# Mutating a nanobody against a Bacteroidota lipocalin-like protein

The nanobody covers a surface of helices, strands and loops on a lipocalin-like domain-containing protein from Bacteroidota. Structures and outcomes here are all computed, and none is measured.

Target sequence, possibly a single domain: MKKLISTFLLTVLLPTFMFCQDATNQTSVKTKTGIIKIEGQWEQLNTAEDSGQTYLKNKEGVIIAVAQNAKKSYPFFDSTKSNDDNLTSFYTWDSDYYKENNFKTAKLKENKALEYIIWKYNDNKADNVFLFASTKNSFLNLLVYTNNWPEAEKIIFLEKTYKLNK

Starting nanobody: QVQLVESGGGLVQAGGSLRLSCAASGRDFSTYRMGWFRQAPGKERDIVAAITPKGGKAYYADSVKGRFTISRDNAKNTVYLQMNSLKPEDTAVYYCNASASPGPDPYAETSWGQGTQVTVSS

The two are predicted to dock like this:
């Protein structure tokens, strides 16, 4: 009992305790096609009318943005193509914009089963790291922008945020 | 800040053609994605076409593919919409838009023209 409890309880209790704190420590963002929950306390700034991006800032000064729009509102959307093809088009819709403006871009991660792409561009000040996802009728655009987090932490945050809303 | 002025609208018979122009004033025109949107009476404003900053790709709504062509001339700070095989359903106010892809600035500028009326008679 003592050895089993100390091995399993320490690992289980830590995630369980953190999960309870995470459930009470969330910010909700209204988007054009639903509500997105984000772990942490975020002050909502503004919403860009055209892109539907809602910007938020935390006490550390990290910027995030959230947009969720109907797939058919995008000129690249083709209902005759697969969800994977349309997700790739969503990625190229914005990444080609930055490439044409001479910014470096990189695809960081792709998860076909969960239908998301993580990519970045560098604006000469910091990396803008995105998670682009396909849901049933919407595309989701998540951004994290900060010099306070290593790239791996940005990816973990984006994936956690997406999974929280699946 | 970019200011946009559309021109070239008017009345045309079905099957006809029109060429819309959008003249931009201000700096950095070649850094913006340019688009054409339209709004028919009682309808929401819809995307018609978009073109990347250097013109490398163009995008079209399904309803206009094969009939409309967006282009840009960055030396003249102008974006165009060539509209062929016009239908009565194309009747709308057409708006030019200059935008950036989402980035970290919550107050990044997006610009709209005041619109030009296109009326397609049957």

Numbering runs sequentially along each chain, without an antibody scheme. Initially, the nanobody's CDR1 and CDR2 loops meet a target helix bearing Trp93, Tyr97 and Glu100, while CDR3 reaches toward target Gln53 and Tyr55. Mutations are always in the nanobody, and each variant is made from and compared with the baseline, the best design so far.

## 1. Positions 31, 99, 102 and 107

Changing threonine 31 to lysine, serine 99 to phenylalanine, proline 102 to asparagine and tyrosine 107 to lysine is predicted to stabilize the complex. In CDR3, Phe99 rests against target Pro75 and Trp93, which serine did not reach, and Asn102 adds hydrogen bonds to target Asp94 and Asn141. Lys107 shifts from target Asn46 to Ala48, while Lys31 loses a backbone bond to target Tyr97. The new aromatic packing and polar bonds plausibly explain the gain, though neither is isolated. All four mutations enter the baseline.

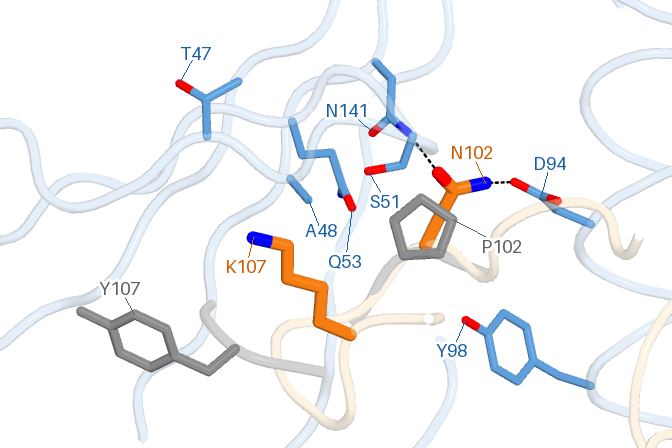
Proline 102 to asparagine and tyrosine 107 to lysine, with old side chains gray, new ones orange, and target residues including Ala48, Asp94 and Asn141 blue. Each close-up shows one of several predicted models, with close polar atoms joined by dashes; the discussion ignores those that don't recur across predictions.

## 2. Positions 33 and 55

Arginine 33 to histidine with glycine 55 to threonine is computed to be unfavorable. In CDR1, histidine keeps arginine's contacts with target Trp93 and Tyr97 but loses the salt bridge to Asp94. In CDR2, Thr55 gains a hydrogen bond to target Glu100. Nanobody Pro53 also leaves target Tyr97, so the cause is uncertain.

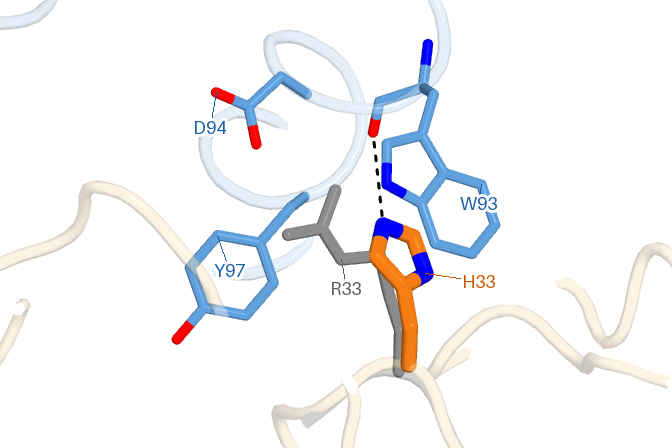
Arginine 33 to histidine beside target Trp93, Asp94 and Tyr97.

## 3. Positions 59 and 104

Mutating tyrosine 59 to valine and proline 104 to histidine is predicted to destabilize the complex greatly. Tyrosine spans target Pro75, Phe76 and Trp93, whereas the smaller valine misses Phe76. His104 gains hydrogen bonds to target Asp123 and Asn128, but these apparently cannot offset the losses, which include bonds from CDR1.

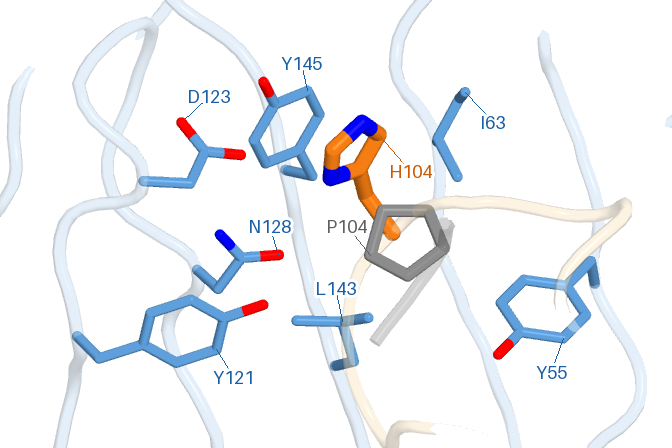
Proline 104 to histidine near target Asp123, Asn128 and Tyr145.

## 4. Positions 53 and 103

Proline 53 to lysine plus glycine 103 to leucine is predicted to be harmful. Lys53 trades packing on target Tyr97 for bonds to Glu100 and Asn101. Leu103 loses glycine's backbone hydrogen bond to target Tyr55, suggesting that a side chain here hinders the loop's close approach.

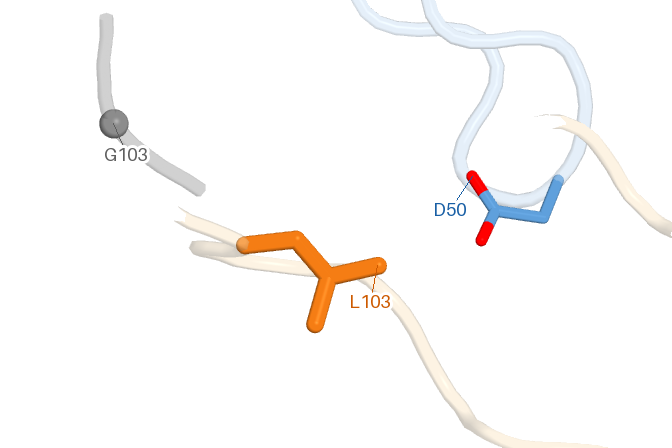
Glycine 103 to leucine with target Asp50, the old binder laid onto the new pose.

## 5. Positions 33, 55 and 100

Together, arginine 33 to histidine, glycine 55 to lysine and alanine 100 to valine are computed to be highly unfavorable. His33 loses its polar links to target Trp93 and Asp94, although Lys55 reaches target Glu100. Val100 gives up alanine's packing on target Asp50 and Ser51, and the nanobody shifts, perhaps because the branched side chain fits poorly.

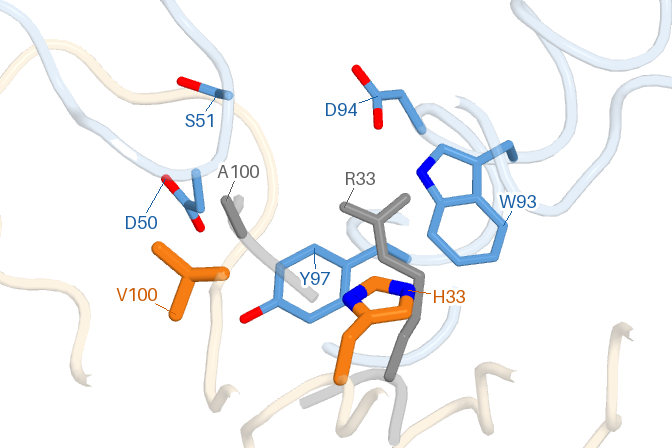
Arginine 33 to histidine and alanine 100 to valine near target Asp50, Ser51, Trp93 and Asp94.

## 6. Positions 32, 59, 99 and 101

A variant with tyrosine 32 to threonine, tyrosine 59 to glutamine, phenylalanine 99 to isoleucine and serine 101 to glycine is predicted to be very harmful. Ile99 no longer reaches target Pro75, and Gly101 loses packing on target Tyr97, which position 32 only grazes either way. Gln59 keeps tyrosine's partners but offers them no ring. Reduced nonpolar contact is a likely cost.

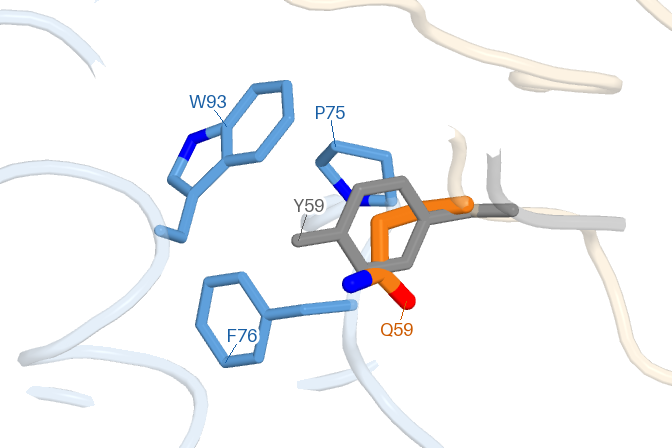
Tyrosine 59 to glutamine against target Pro75, Phe76 and Trp93.

## 7. Positions 52, 101 and 104

Threonine 52 to asparagine, serine 101 to tyrosine and proline 104 to isoleucine are predicted to destabilize the complex markedly. Asn52 still bonds to target Glu100 and Tyr101 still meets target Tyr97, but Ile104 loses target Tyr145. The nanobody moves, possibly to accommodate the bulky tyrosine, and its Asn102 separates from target Asn141.

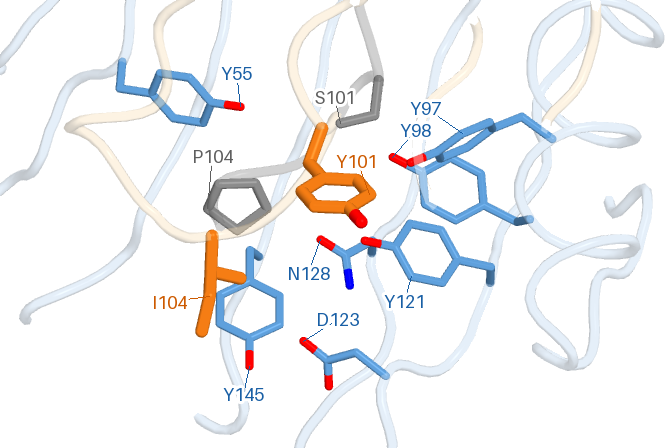
Proline 104 to isoleucine and serine 101 to tyrosine near target Tyr97, Tyr98 and Tyr145.

## 8. Positions 32, 99 and 100

Changing tyrosine 32 to isoleucine, phenylalanine 99 to isoleucine and alanine 100 to glycine is computed to be unfavorable. Position 32 has little contact to lose. Ile99 again misses target Pro75, and Gly100, lacking alanine's methyl group, stops packing on target Asp50 and Ser51. The smaller residues probably underfill this region.

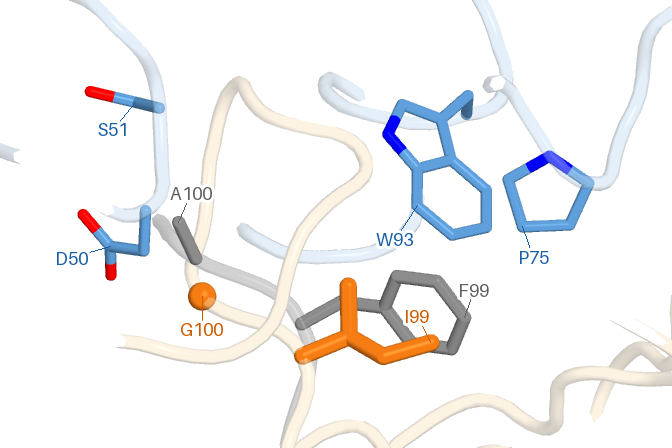
Phenylalanine 99 to isoleucine and alanine 100 to glycine beside target Asp50, Ser51, Pro75 and Trp93.

## 9. Positions 33, 101 and 106

Arginine 33 to histidine, serine 101 to valine and proline 106 to glutamate are predicted to be helpful. His33 forfeits the salt bridge to target Asp94, which therefore seems dispensable, while keeping Trp93 and Tyr97. Val101 offers target Tyr97 a more hydrophobic partner than serine, and nanobody Gly103 gains a backbone bond to target Gln53. Either may contribute, while position 106 has no lasting contact before or after. This variant becomes the baseline.

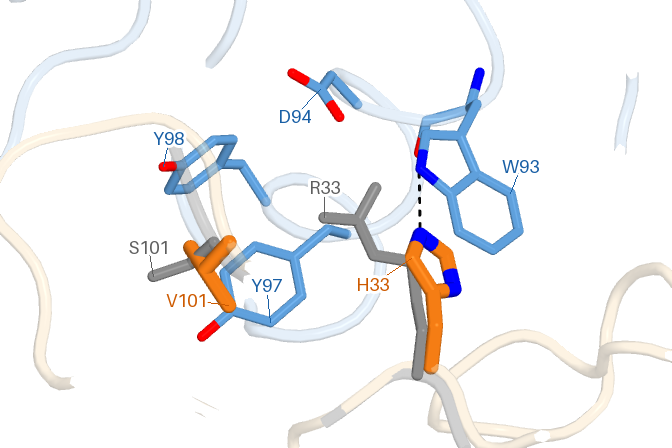
Arginine 33 to histidine and serine 101 to valine beside target Trp93, Asp94, Tyr97 and Tyr98.

## 10. Positions 99 and 101

Phenylalanine 99 to isoleucine with valine 101 to proline is predicted to destabilize the complex. Pro101 keeps target Tyr97 and adds Tyr98, but Ile99 loses target Pro75. That loss recurs in every Ile99 variant, suggesting that the ring's reach matters.

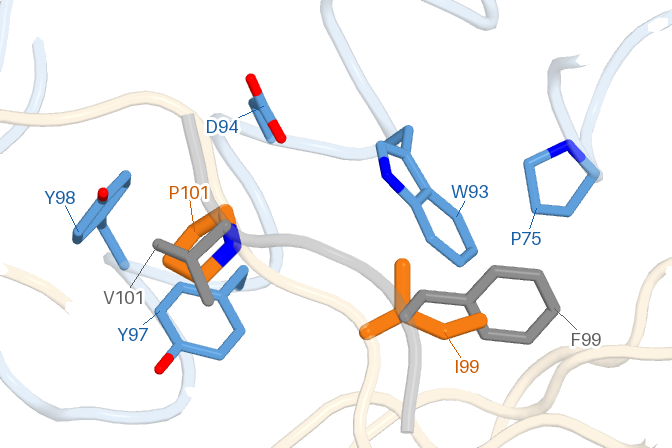
Valine 101 to proline and phenylalanine 99 to isoleucine near target Pro75, Trp93, Tyr97 and Tyr98.

## 11. Positions 53, 103 and 104

Mutating proline 53 to arginine, glycine 103 to arginine and proline 104 to lysine is predicted to be severely harmful. Arg53 leaves target Tyr97 and bonds to Glu100 and Asn101, while Lys104 gains target Tyr55 and Tyr145. However, Arg103 loses glycine's backbone bonds to target Gln53 and Tyr55, and nanobody Asn102 loses those to target Asp94 and Asn141. Disruption of this CDR3 segment probably outweighs the gains.

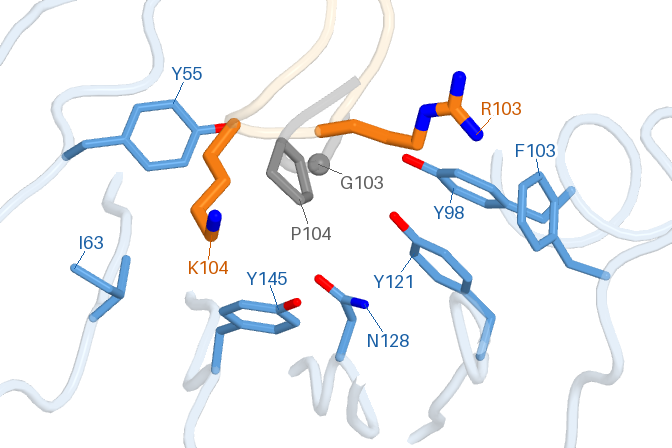
Glycine 103 to arginine and proline 104 to lysine near target Tyr55, Tyr98 and Tyr145.

## 12. Positions 50, 53, 103 and 104

Alanine 50 to leucine, proline 53 to glycine, glycine 103 to leucine and proline 104 to tyrosine are computed to be strongly unfavorable. No reliable binding arrangement emerges, so new contacts are unknown. Crowding is plausible where Ala50 meets target Pro75 and Trp93, and where Gly103 meets the target's strands.

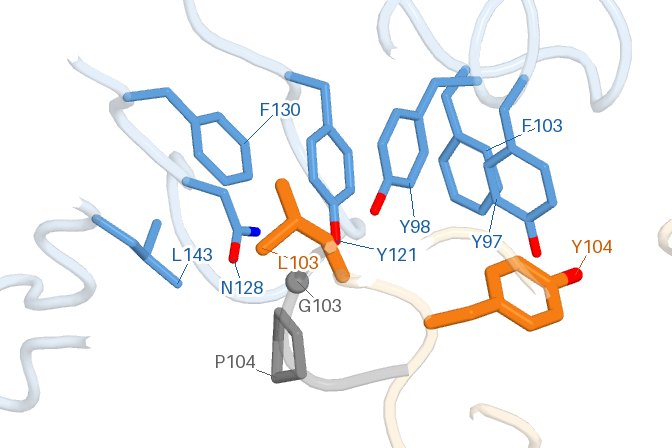
Proline 104 to tyrosine and glycine 103 to leucine, laid onto the baseline pose near target Tyr98, Tyr121 and Phe130.

## 13. Positions 53, 103 and 109

Proline 53 to lysine, glycine 103 to asparagine and glutamate 109 to tyrosine are predicted to destabilize the complex severely. The nanobody cannot be placed with confidence. Removing Glu109 should ease repulsion with target Asp50, but any benefit is masked, perhaps by the replacement of Pro53 and Gly103.

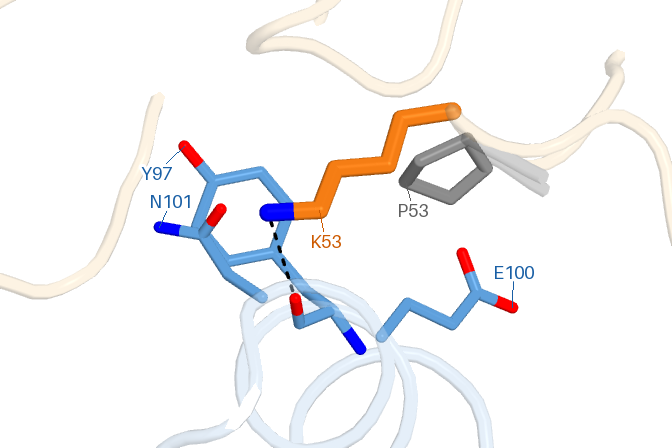
Proline 53 to lysine near target Tyr97, Glu100 and Asn101.

## 14. Positions 55 and 102

Glycine 55 to proline with asparagine 102 to histidine is predicted to be very harmful. His102 keeps a bond to target Asp94 and reaches Tyr74 and Phe90, but loses asparagine's hydrogen bond to Asn141. Pro55 makes no stable contact, and nanobody Thr52 loses its bond to target Glu100, suggesting that proline distorts CDR2.

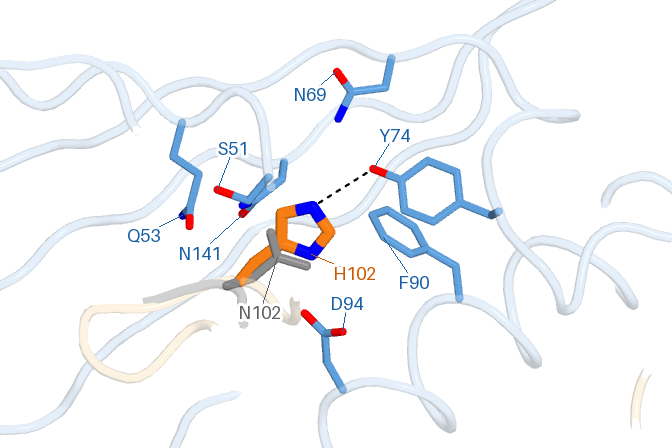
Asparagine 102 to histidine among target Tyr74, Phe90, Asp94 and Asn141.

## 15. Positions 54 and 103

Changing lysine 54 to aspartate and glycine 103 to serine is computed to be highly unfavorable. The placement becomes uncertain. Lys54 lies against target Glu100 in the baseline, so aspartate may be repelled, and even serine may be too large at position 103.

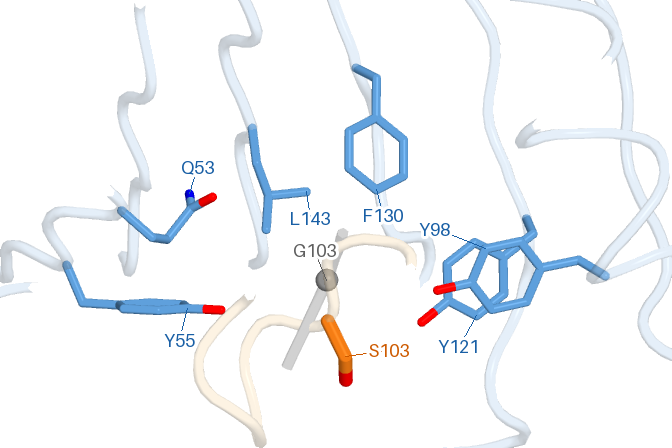
Glycine 103 to serine near target Gln53, Tyr55 and Tyr98.

## 16. Positions 50, 52, 101 and 102

Alanine 50 to serine, threonine 52 to serine, valine 101 to leucine and asparagine 102 to lysine are predicted to destabilize the complex greatly. No dependable structure results. Lysine probably cannot reproduce the short amide's bridge between target Asp94 and Asn141, and Ser50 would bring a polar group to target Pro75 and Trp93.

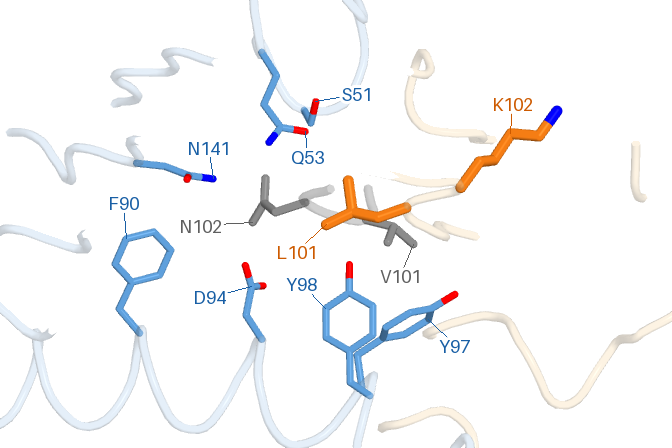
Asparagine 102 to lysine and valine 101 to leucine, laid onto the baseline pose near target Asp94, Tyr97 and Asn141.

## 17. Positions 31, 59, 101 and 105

Lysine 31 to leucine, tyrosine 59 to methionine, valine 101 to leucine and aspartate 105 to tryptophan are predicted to be severely harmful. The binding arrangement is again unresolved. In the baseline, Lys31 bonds through its backbone to target Asn101, and Asp105 has no steady partner. Losing the Tyr59 ring or enlarging Val101 beside target Tyr97 could be responsible.

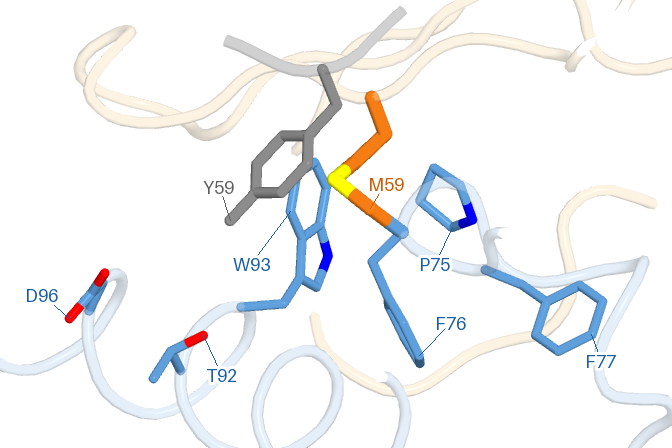
Tyrosine 59 to methionine near target Pro75, Phe76 and Trp93.

## 18. Positions 55 and 104

Glycine 55 to threonine with proline 104 to arginine is predicted to stabilize the complex. Thr55 engages target Glu100 through backbone and side-chain hydrogen bonds, and Arg104 packs against target Tyr55. Both replace glancing contacts, apparently outweighing the packing lost by nanobody Pro53. Thr55 also occurs in unfavorable variant 2, so its value may depend on context. Both mutations are kept.

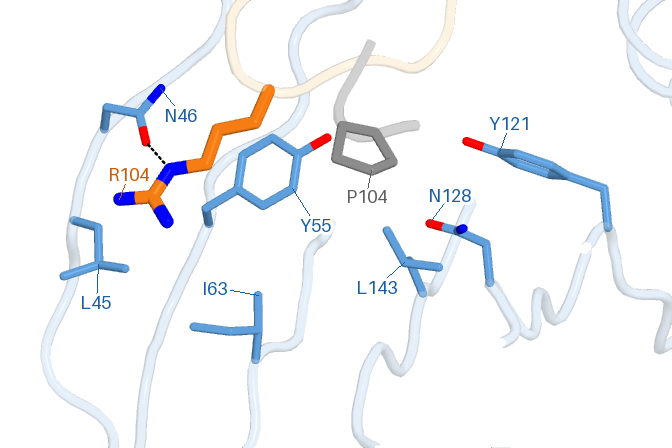
Proline 104 to arginine near target Tyr55, Ile63 and Tyr121.

## What the target favors

Variant 18 is the best design, combining the mutations of variants 1, 9 and 18. Its interface is modelled with confidence and is predicted to be far more favorable than the starting one.

Final nanobody: QVQLVESGGGLVQAGGSLRLSCAASGRDFSKYHMGWFRQAPGKERDIVAAITPKTGKAYYADSVKGRFTISRDNAKNTVYLQMNSLKPEDTAVYYCNAFAVNGRDEKAETSWGQGTQVTVSS

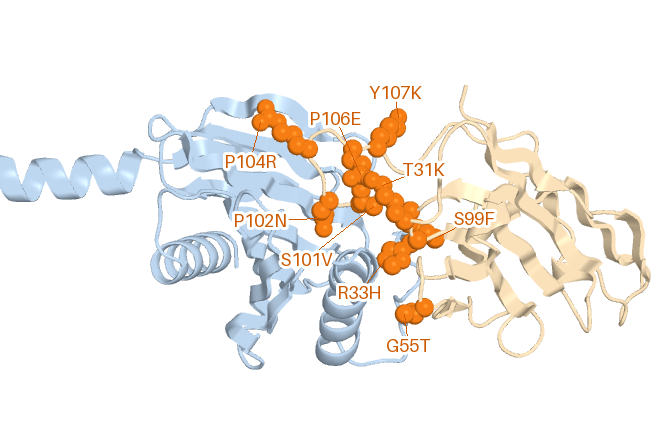
The final complex, with the target pale blue, the nanobody pale orange and side chains that differ from the start as orange spheres.

Because mutations come in groups, individual preferences remain inferences. The predictions favor aromatic nanobody residues, Tyr59 and Phe99, on the target patch around Pro75 and Trp93, supported by Ile47 and a small Ala50. Target Tyr97 suits His33 and a compact, hydrophobic Val101. Target Glu100 suits hydrogen-bond donors from nanobody Thr52, Lys54 and Thr55.

In CDR3, the predictions favor a small Ala100 against target Asp50 and Ser51, the Asn102 amide between target Asp94 and Asn141, and Gly103 with its backbone close to the target's strands. Position 104 accommodates arginine against target Tyr55.

They disfavor removing the rings at 59 and 99, enlarging 102, placing proline at 55 or an acid at 54, and adding any tested side chain at 103. Replacing Pro53 also fares poorly, though always alongside a Gly103 mutation. New contacts at the edge do not appear to compensate for disturbing these positions.